A lone glutamate supplies the only acidic side chain in a binding site built largely of strands. The site belongs to a PITH domain-containing protein from Chytriomycetaceae, here the target of a 66-residue minibinder.

Target sequence, possibly one domain of the protein: MLLKSGTHNATVSRPARKINPSKSTRQIECLNQSDDHTVASIFGTDAKQFLESDVDEQIILVIPFNQVVKLHSLIISGPKDKAPKSIKTYINRATTLSFEEGESIEPIEVIDLSAVYIAEGDLVSATVPLRFVKYQSVSSITLFVGQNLGREETTVINRLALFGSPVEVTKNLAELKKDEHQH

Starting binder sequence: MTKEELEDLLRRYKARLEAMKYFKKYNLKPIFAGGYDVKPPGSDEEIEKTKKEIEILEELLKEAEQ

Structure prediction before any mutation:
């Protein structure tokens, strides 16, 4: 049942599937996701679907952006007992964070979700301002979830959204639109 | 609901309201998008609803203090 946080990927069979619709596009990665409830579930059209961790409560989620952005805030939802308790954030990592690194490497922020969740139906939801000065030039963000609210064996996320703006909006947007490249 | 529980809930709703006002002030857009539109939190409707919940909680807390 329990695995060391630093070895979760080593003991979980590599069948955890990432959403990867194109080899030329960086894709969202999720470590320790259940085969039945992958990160794809929180981006689909079915609001009843959810992401669930597999062998223990920890999740690493890597969200790359197709342009450099400023991050301002996030929304996250999950069920009362299995929703994330806190999130550690990291930006612009060249390599995917390991679970051991999530326990040891200093994050950009530690966000205590347990203090700001509000019940909304069967779920709890948090609306979280990020420390904006720390997210001025983000090409990717990594979220490490180390604990859930209820000390449950798995963690569940029903919704995750990030809000912000592109860097250098007027010039970069005009050039991207004019060029319309997708690499 | 106890006074302590009401105070905690009121604090959470006030924090949410301030976050929503912050979202609205900067007119931010969703940038984490698996190809779908996600409205930013803090529409006028959501802000007004949150204000009403705060008013209700403040009334309940006032009654609990009597």
């Amino acid at each position: 049942m329990l695995l060391k946080s630093g070895t979760h990927n080593a003991t979980v069979s590599r069948p955890a599937r990432k959403i990867n619709p194109s080899k030329s596009t960086r894709q969202i990665e999720c470590l320790n996701q259940s085969d039945d409830h992958t990160v794809a579930s929180i981006f689909g059209t079915d609001a009843k679907q959810f992401l669930e961790s597999d062998v223990d409560e920890q999740i690493i989620l890597v969200i790359p952006f197709n342009q450099v952005v400023k991050l301002h805030s996030l929304i996250i939802s999950g069920p009362k007992d299995k929703a994330p308790k806190s999130i550690k954030t990291y930006i612009n990592r060249a390599t995917t964070l390991s679970f051991e690194e999530g326990e040891s490497i200093e994050p950009i922020e530690v966000i205590d979700l347990s203090a700001v969740y509000i019940a909304e139906g069967d779920l709890v939801s948090a609306t979280v301002p990020l420390r904006f000065v720390k997210y001025q030039s983000v090409s990717s963000i990594t979220l490490f979830v180390g604990q859930n609210l209820g000390r449950e064996e798995t963690t569940v996320i029903n919704r995750l959204a990030l809000f912000g703006s592109p860097v250098e909006v007027t010039k970069n947007l005009a050039e991207l639109k004019k060029d319309e490249h997708q690499h | 609901m106890t006074k302590e529980e009401l105070e905690d809930l009121l604090r959470r709703y006030k924090a949410r309201l301030e976050a929503m006002k912050y979202f609205k002030k900067y007119n931010l857009k969703p940038i984490f998008a698996g190809g779908y539109d996600v409205k930013p939190p803090g529409s006028d409707e959501e802000i007004e609803k949150t204000k009403k919940e705060i008013e209700i909680l403040e009334e309940l807390l006032k009654e609990a203090e009597q």

All structures and binding effects here are predicted by computation, not measured in a laboratory. The binder meets the target with its first helix and the loop that follows. Each step edits the best design so far and is compared with it. Residues are the binder's unless marked as the target's.

## Step 1: Y22T

What happens when threonine replaces a helix tyrosine?

Result: Computed binding is about the same, so the starting design stays. Y22 rests against target P129, whereas T22 only grazes target H72. The ring seems dispensable at this stage.

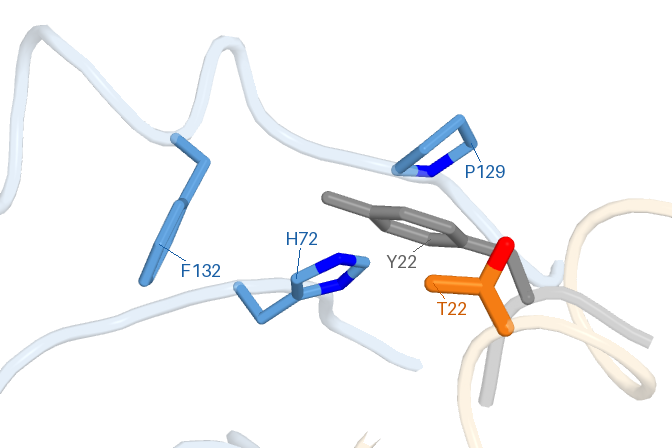
Y22T, with the old side chain gray, the new one orange, and target H72, P129 and F132 blue. Throughout, dashed lines are the polar contacts of just the one model drawn; some don't hold up in repeat predictions, and the text doesn't count them.

## Step 2: F23Y

What does a hydroxyl on the neighboring ring do?

Result: The variant is a poorer predicted binder and is dropped. F23 lies against target H72, S73 and T127. Tyrosine hydrogen-bonds to target S73 and trades target H72 for F163. The bond may not repay the cost of burying a polar group.

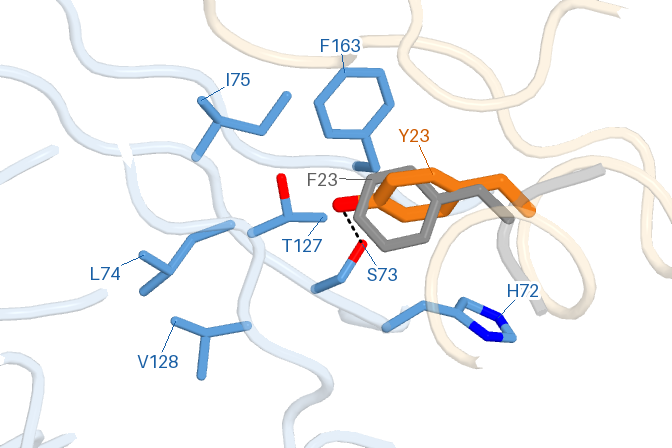
F23Y among target H72, S73, T127 and F163.

## Step 3: R12W/F23Y

What if tryptophan also replaces a helix arginine?

Result: The calculation strongly disfavors the pair, which is discarded. No reliable bound arrangement emerges. R12 had hydrogen-bonded to the target backbone at S114, A115 and Y117, a network tryptophan is unlikely to reproduce. That may explain the decline beyond F23Y alone.

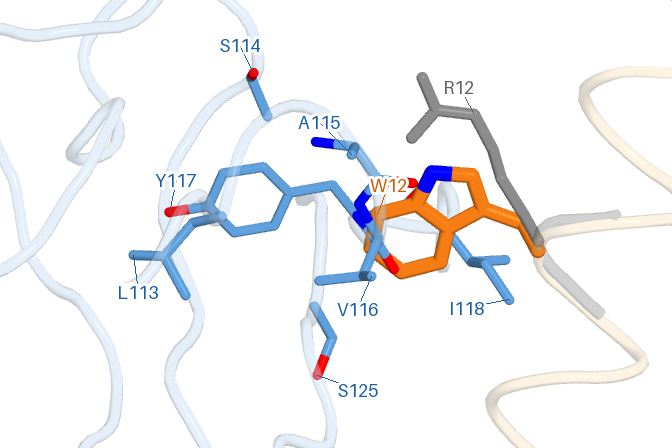
R12W, overlaid on the earlier pose, beside target S114, A115 and Y117.

## Step 4: Y22S

How does serine fare at position 22?

Result: Predicted binding hardly changes, and the edit is not kept. S22 gives up target P129 without finding a lasting partner, while Y36 picks up target R159. As with threonine, losing the ring costs little.

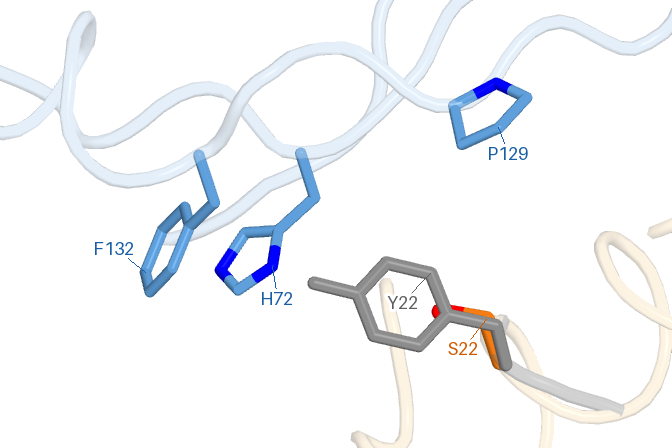
Y22S near target H72, P129 and F132.

## Step 5: F23M

What about methionine at position 23?

Result: This is a better predicted binder and becomes the best design so far. The binder shifts, and M23 keeps target S73 while exchanging target H72 and T127 for F163. A flexible nonpolar chain may fit these strands more easily than either aromatic ring.

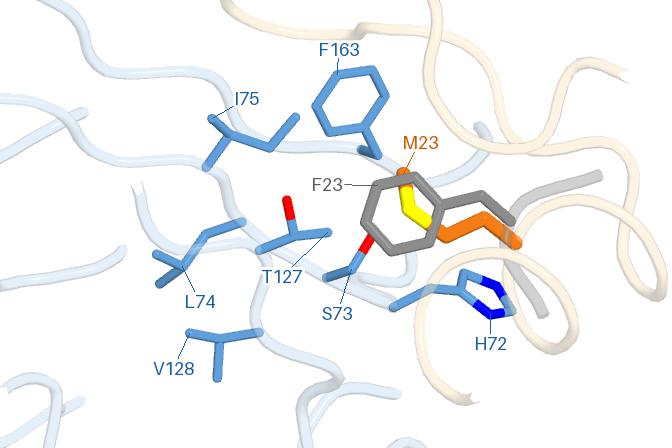
F23M among target H72, S73, T127 and F163.

## Step 6: L28A/P30S/F32E

What happens when the loop becomes less hydrophobic?

Result: Computed binding goes up, and all three edits carry forward. A28 loses target H72 and F163, and S30 only brushes target L162 and F163. E32 abandons a hydrophobic patch including target F43 and I63, plus a backbone hydrogen bond to target L162.

These losses do not explain the gain, but repositioning might: Y22 now hydrogen-bonds to the backbone of target L130, M23 reaches target H72, and Y26 meets target F132. No single edit can take the credit.

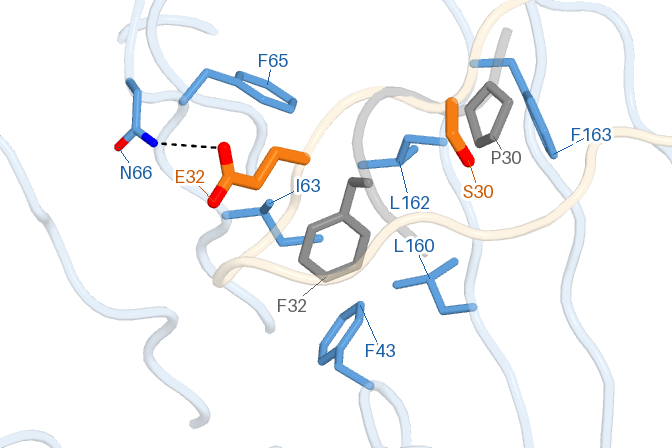
F32E and P30S near target F43, I63, L162 and F163.

## Step 7: Y26F

What does removing the hydroxyl at helix position 26 do?

Result: Computed binding holds level, so Y26 stays. Although the binder shifts, either ring sits against target H72 and F132, suggesting that the hydroxyl adds little.

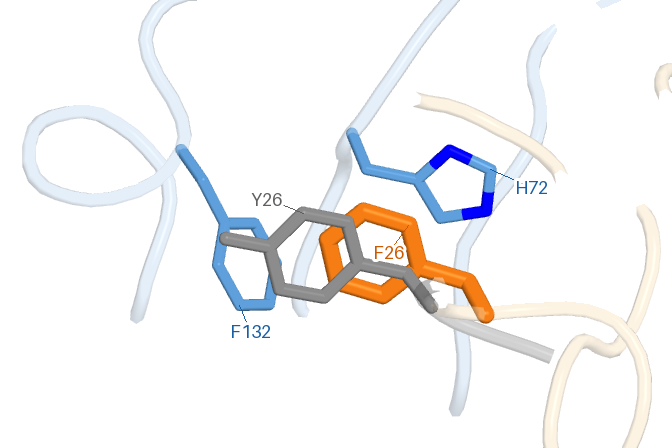
Y26F beside target H72 and F132.

## Step 8: R12V/K29N

What if two positive residues, in helix and loop, become neutral?

Result: The variant is predicted to bind far worse and is dropped. Its placement is uncertain. Previously, R12 bonded to the backbone of target S114 and Y117, and the K29 backbone to target G164. Valine's side chain cannot hydrogen-bond, making R12V the likelier cause, though it is not isolated.

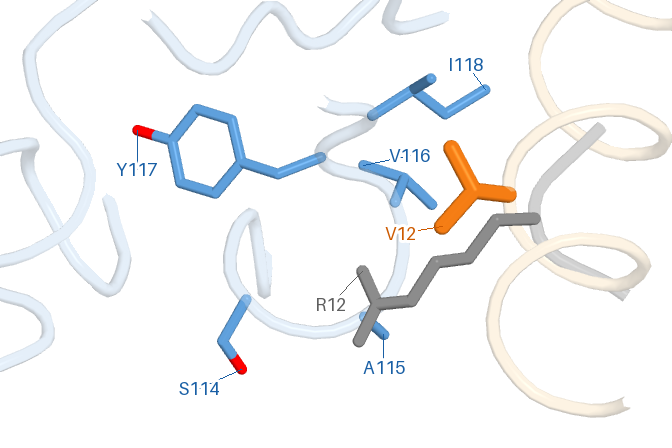
R12V, overlaid on the earlier pose, near target S114, Y117 and I118.

## Step 9: A19F

How does a large ring fare in place of a helix alanine?

Result: Computed binding goes down sharply, and alanine stays. The A19 methyl group nestles against target T127 and P129, while the variant has no dependable placement. Phenylalanine probably needs more room than this close approach allows.

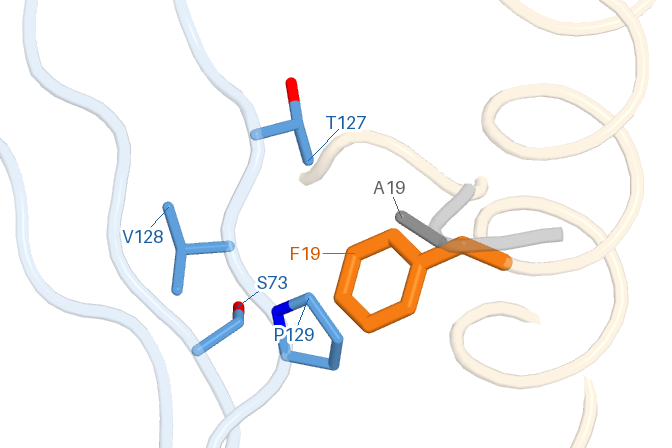
A19F beside target S73, T127 and P129.

## Step 10: Y26F/E32F

What about phenylalanine at both 26 and 32?

Result: The calculation favors the pair, which gives the new best design so far. F26 keeps target H72 and F132, F32 regains the backbone bond to target L162, and Y36 meets target T45. Since Y26F alone is neutral, E32F probably drives the gain. Its ring does not recover the earlier hydrophobic contacts, so it may help by positioning the backbone.

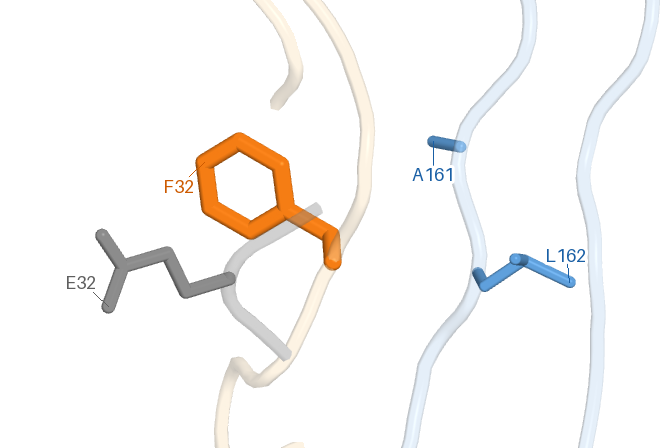
E32F by target A161 and L162, with the old binder overlaid on the new pose.

## Step 11: N27D/S30P/Y36G

What do aspartate, proline and glycine do in the loop?

Result: Predicted binding is essentially unchanged, and none is kept. Position 27 has no lasting target contact either way. P30 meets target F163 and I31 gains a backbone bond to target L162, perhaps offsetting the fading contact between position 36 and target T45.

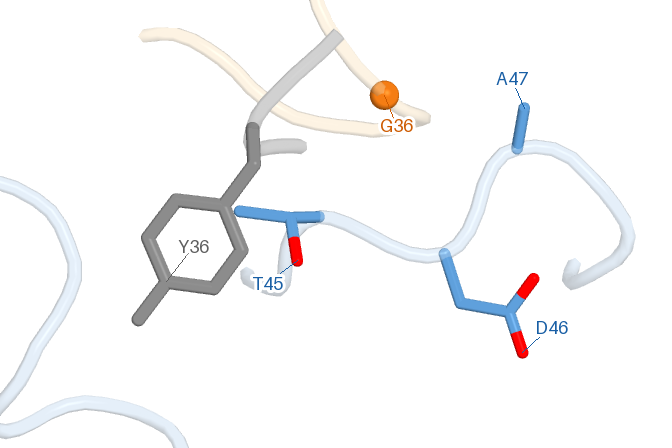
Y36G near target T45 and A47, with the old binder overlaid on the new pose.

## Step 12: A15I/Y22F/F26Y

What if the helix gains an isoleucine and its two rings swap places?

Result: This is a much poorer predicted binder and is set aside. I15 makes fuller contact with target V116, but Y26 loses target H72. F22 cannot bond to target L130 and only skims target H72 and P129. The Y22 hydroxyl may matter now that the binder has moved, though the edits are not separated.

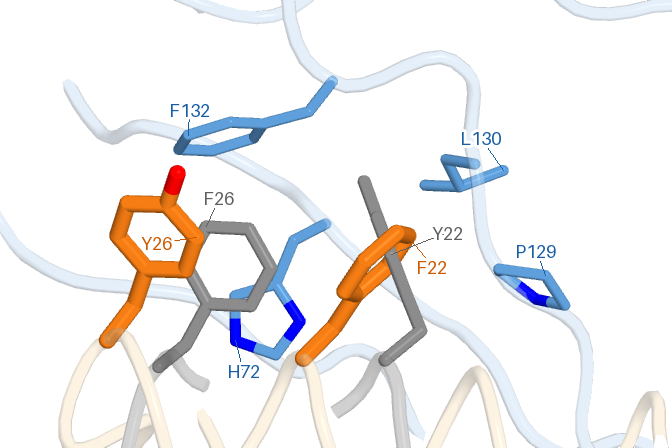
Y22F and F26Y among target H72, P129, L130 and F132.

## Step 13: A28M/S30P

How do methionine and proline fare together in the loop?

Result: Computed binding goes down, so neither is kept. Unlike alanine, M28 reaches target H72 and F163. P30 also meets target F163, and the shifted loop gains backbone bonds. These added contacts do not explain the decline.

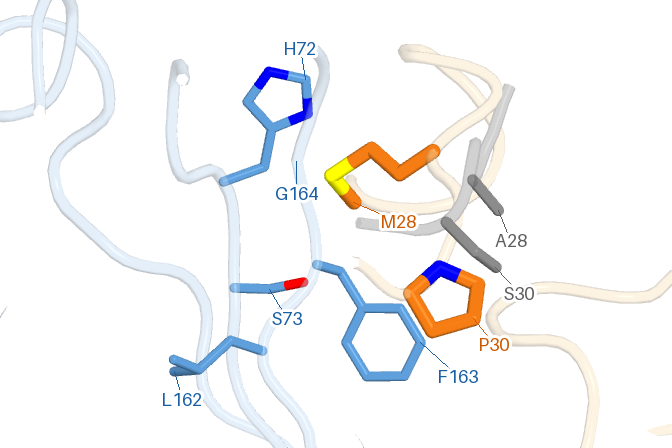
A28M and S30P near target H72, F163 and G164.

## Step 14: A28M/Y36G

What if that methionine comes with glycine at 36?

Result: The pair is disfavored by the calculation and dropped. M28 lies against target H72 and G164, while G36 largely loses target T45. Sharing A28M with step 13 suggests, without proving, that bulk at 28 is unhelpful in this arrangement.

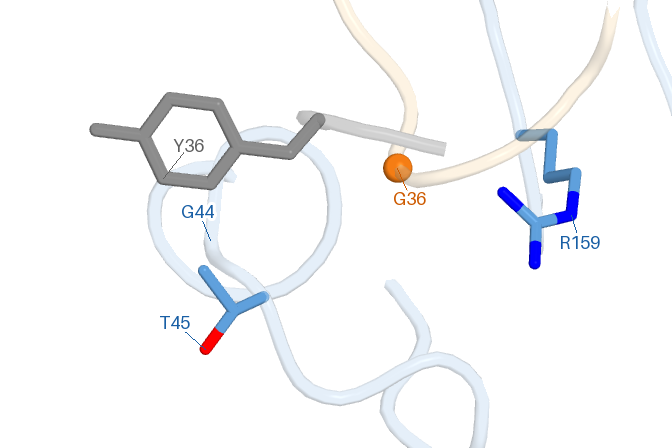
Y36G beside target G44, T45 and R159.

## Step 15: R12K/A19G/K29L

What about lysine and glycine in the helix, with leucine in the loop?

Result: Predicted binding is far worse, and the edits are discarded. K12 keeps the charge and touches target I118, but loses arginine's bonds to the target backbone. G19 scarcely reaches target P129, and Y22 loses its contacts as the binder shifts. L29 gains target R14 and a backbone bond to target G164, apparently too little to offset a loosened helix.

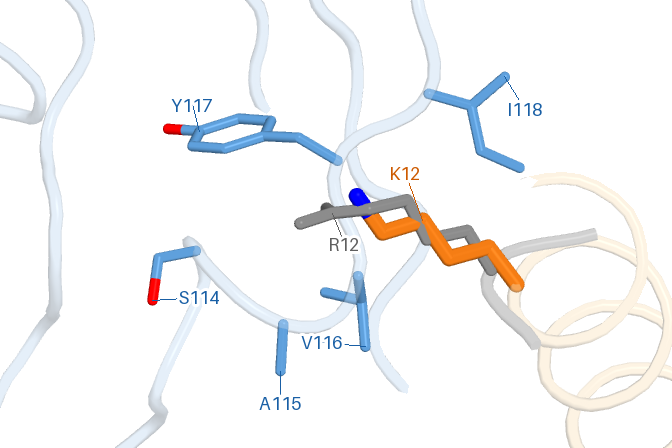
R12K near target S114, Y117 and I118.

## Step 16: R16E/F32Y

What happens when a helix charge reverses and a loop ring gains a hydroxyl?

Result: Computed binding falls steeply, and neither edit is kept. No trustworthy complex emerges. R16 had formed a salt bridge with target E120, the site's lone glutamate, and bonded to the backbone of target S125. E16 would probably repel that glutamate, though F32Y may contribute too.

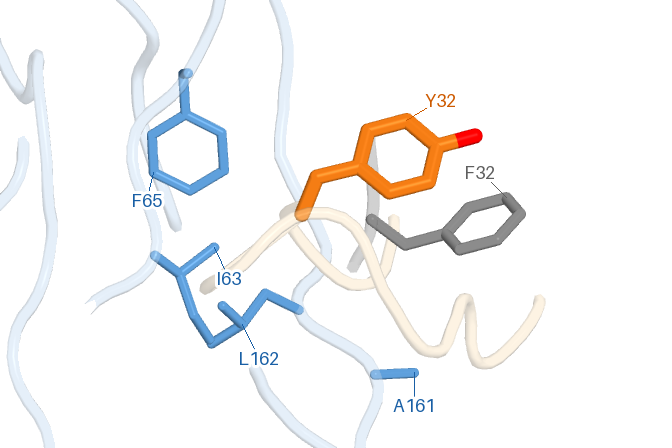
F32Y, overlaid on the earlier pose, near target I63, F65 and L162.

## Step 17: F26Q/A33P/P41G

What if glutamine enters the helix while the loop gains one proline and loses another?

Result: The variant is predicted to bind worse and is dropped. Q26 keeps target H72 but loses target F132. P33 trades target F43 for I28 and I63, G41 loses target I75, and the F32 backbone bond disappears. Proline may distort the neighboring backbone, but any of these edits could be responsible.

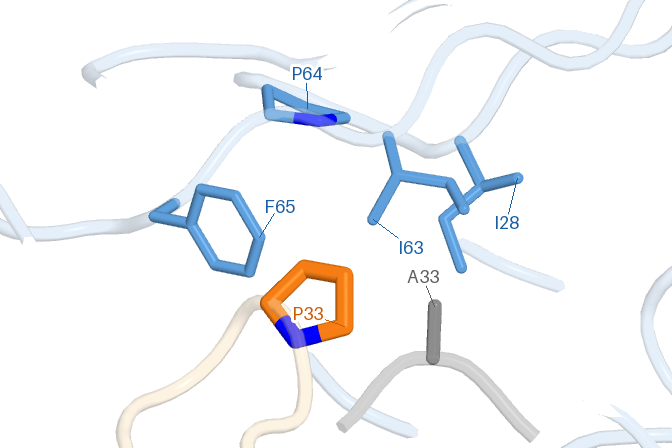
A33P near target I28 and I63, with the old binder overlaid on the new pose.

## What does this target want from a binder?

The overall best design comes from step 10. It carries F23M/Y26F/L28A/P30S, has a confidently modelled interface, and is predicted to bind far better than the start.

Final binder sequence: MTKEELEDLLRRYKARLEAMKYMKKFNAKSIFAGGYDVKPPGSDEEIEKTKKEIEILEELLKEAEQ

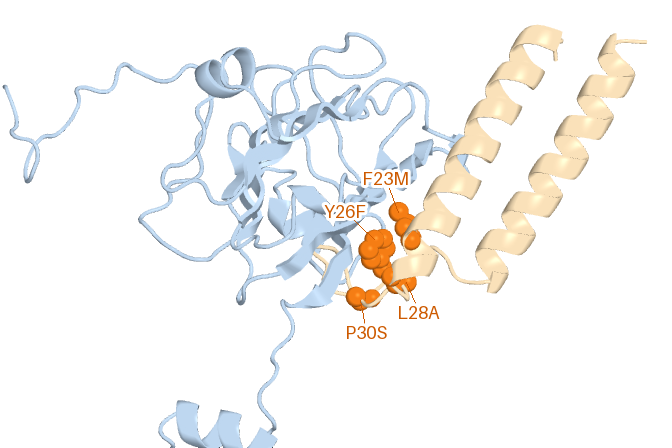
The final complex, with the target pale blue, the binder pale orange, and side chains that differ from the start as orange spheres.

On the helix, the predictions favor arginine at 12, bonding to the backbone of target S114 and Y117, and at 16, pairing with target E120. They favor a small alanine at 19 against target T127 and P129, and flexible methionine at 23 beside target H72 and S73. In the final arrangement, tyrosine at 22 bonds to target L130, and an aromatic ring at 26 spans target H72 and F132.

In the loop, they favor backbone pairing of I31 and F32 with target G164 and L162, alongside small residues at 28 and 30, whose benefit is seen only in combination.

The clearest things to avoid are a large ring at 19 and tyrosine at 23. Combined edits also argue against replacing either arginine or placing methionine at 28. Extra contacts alone do not ensure better predicted binding.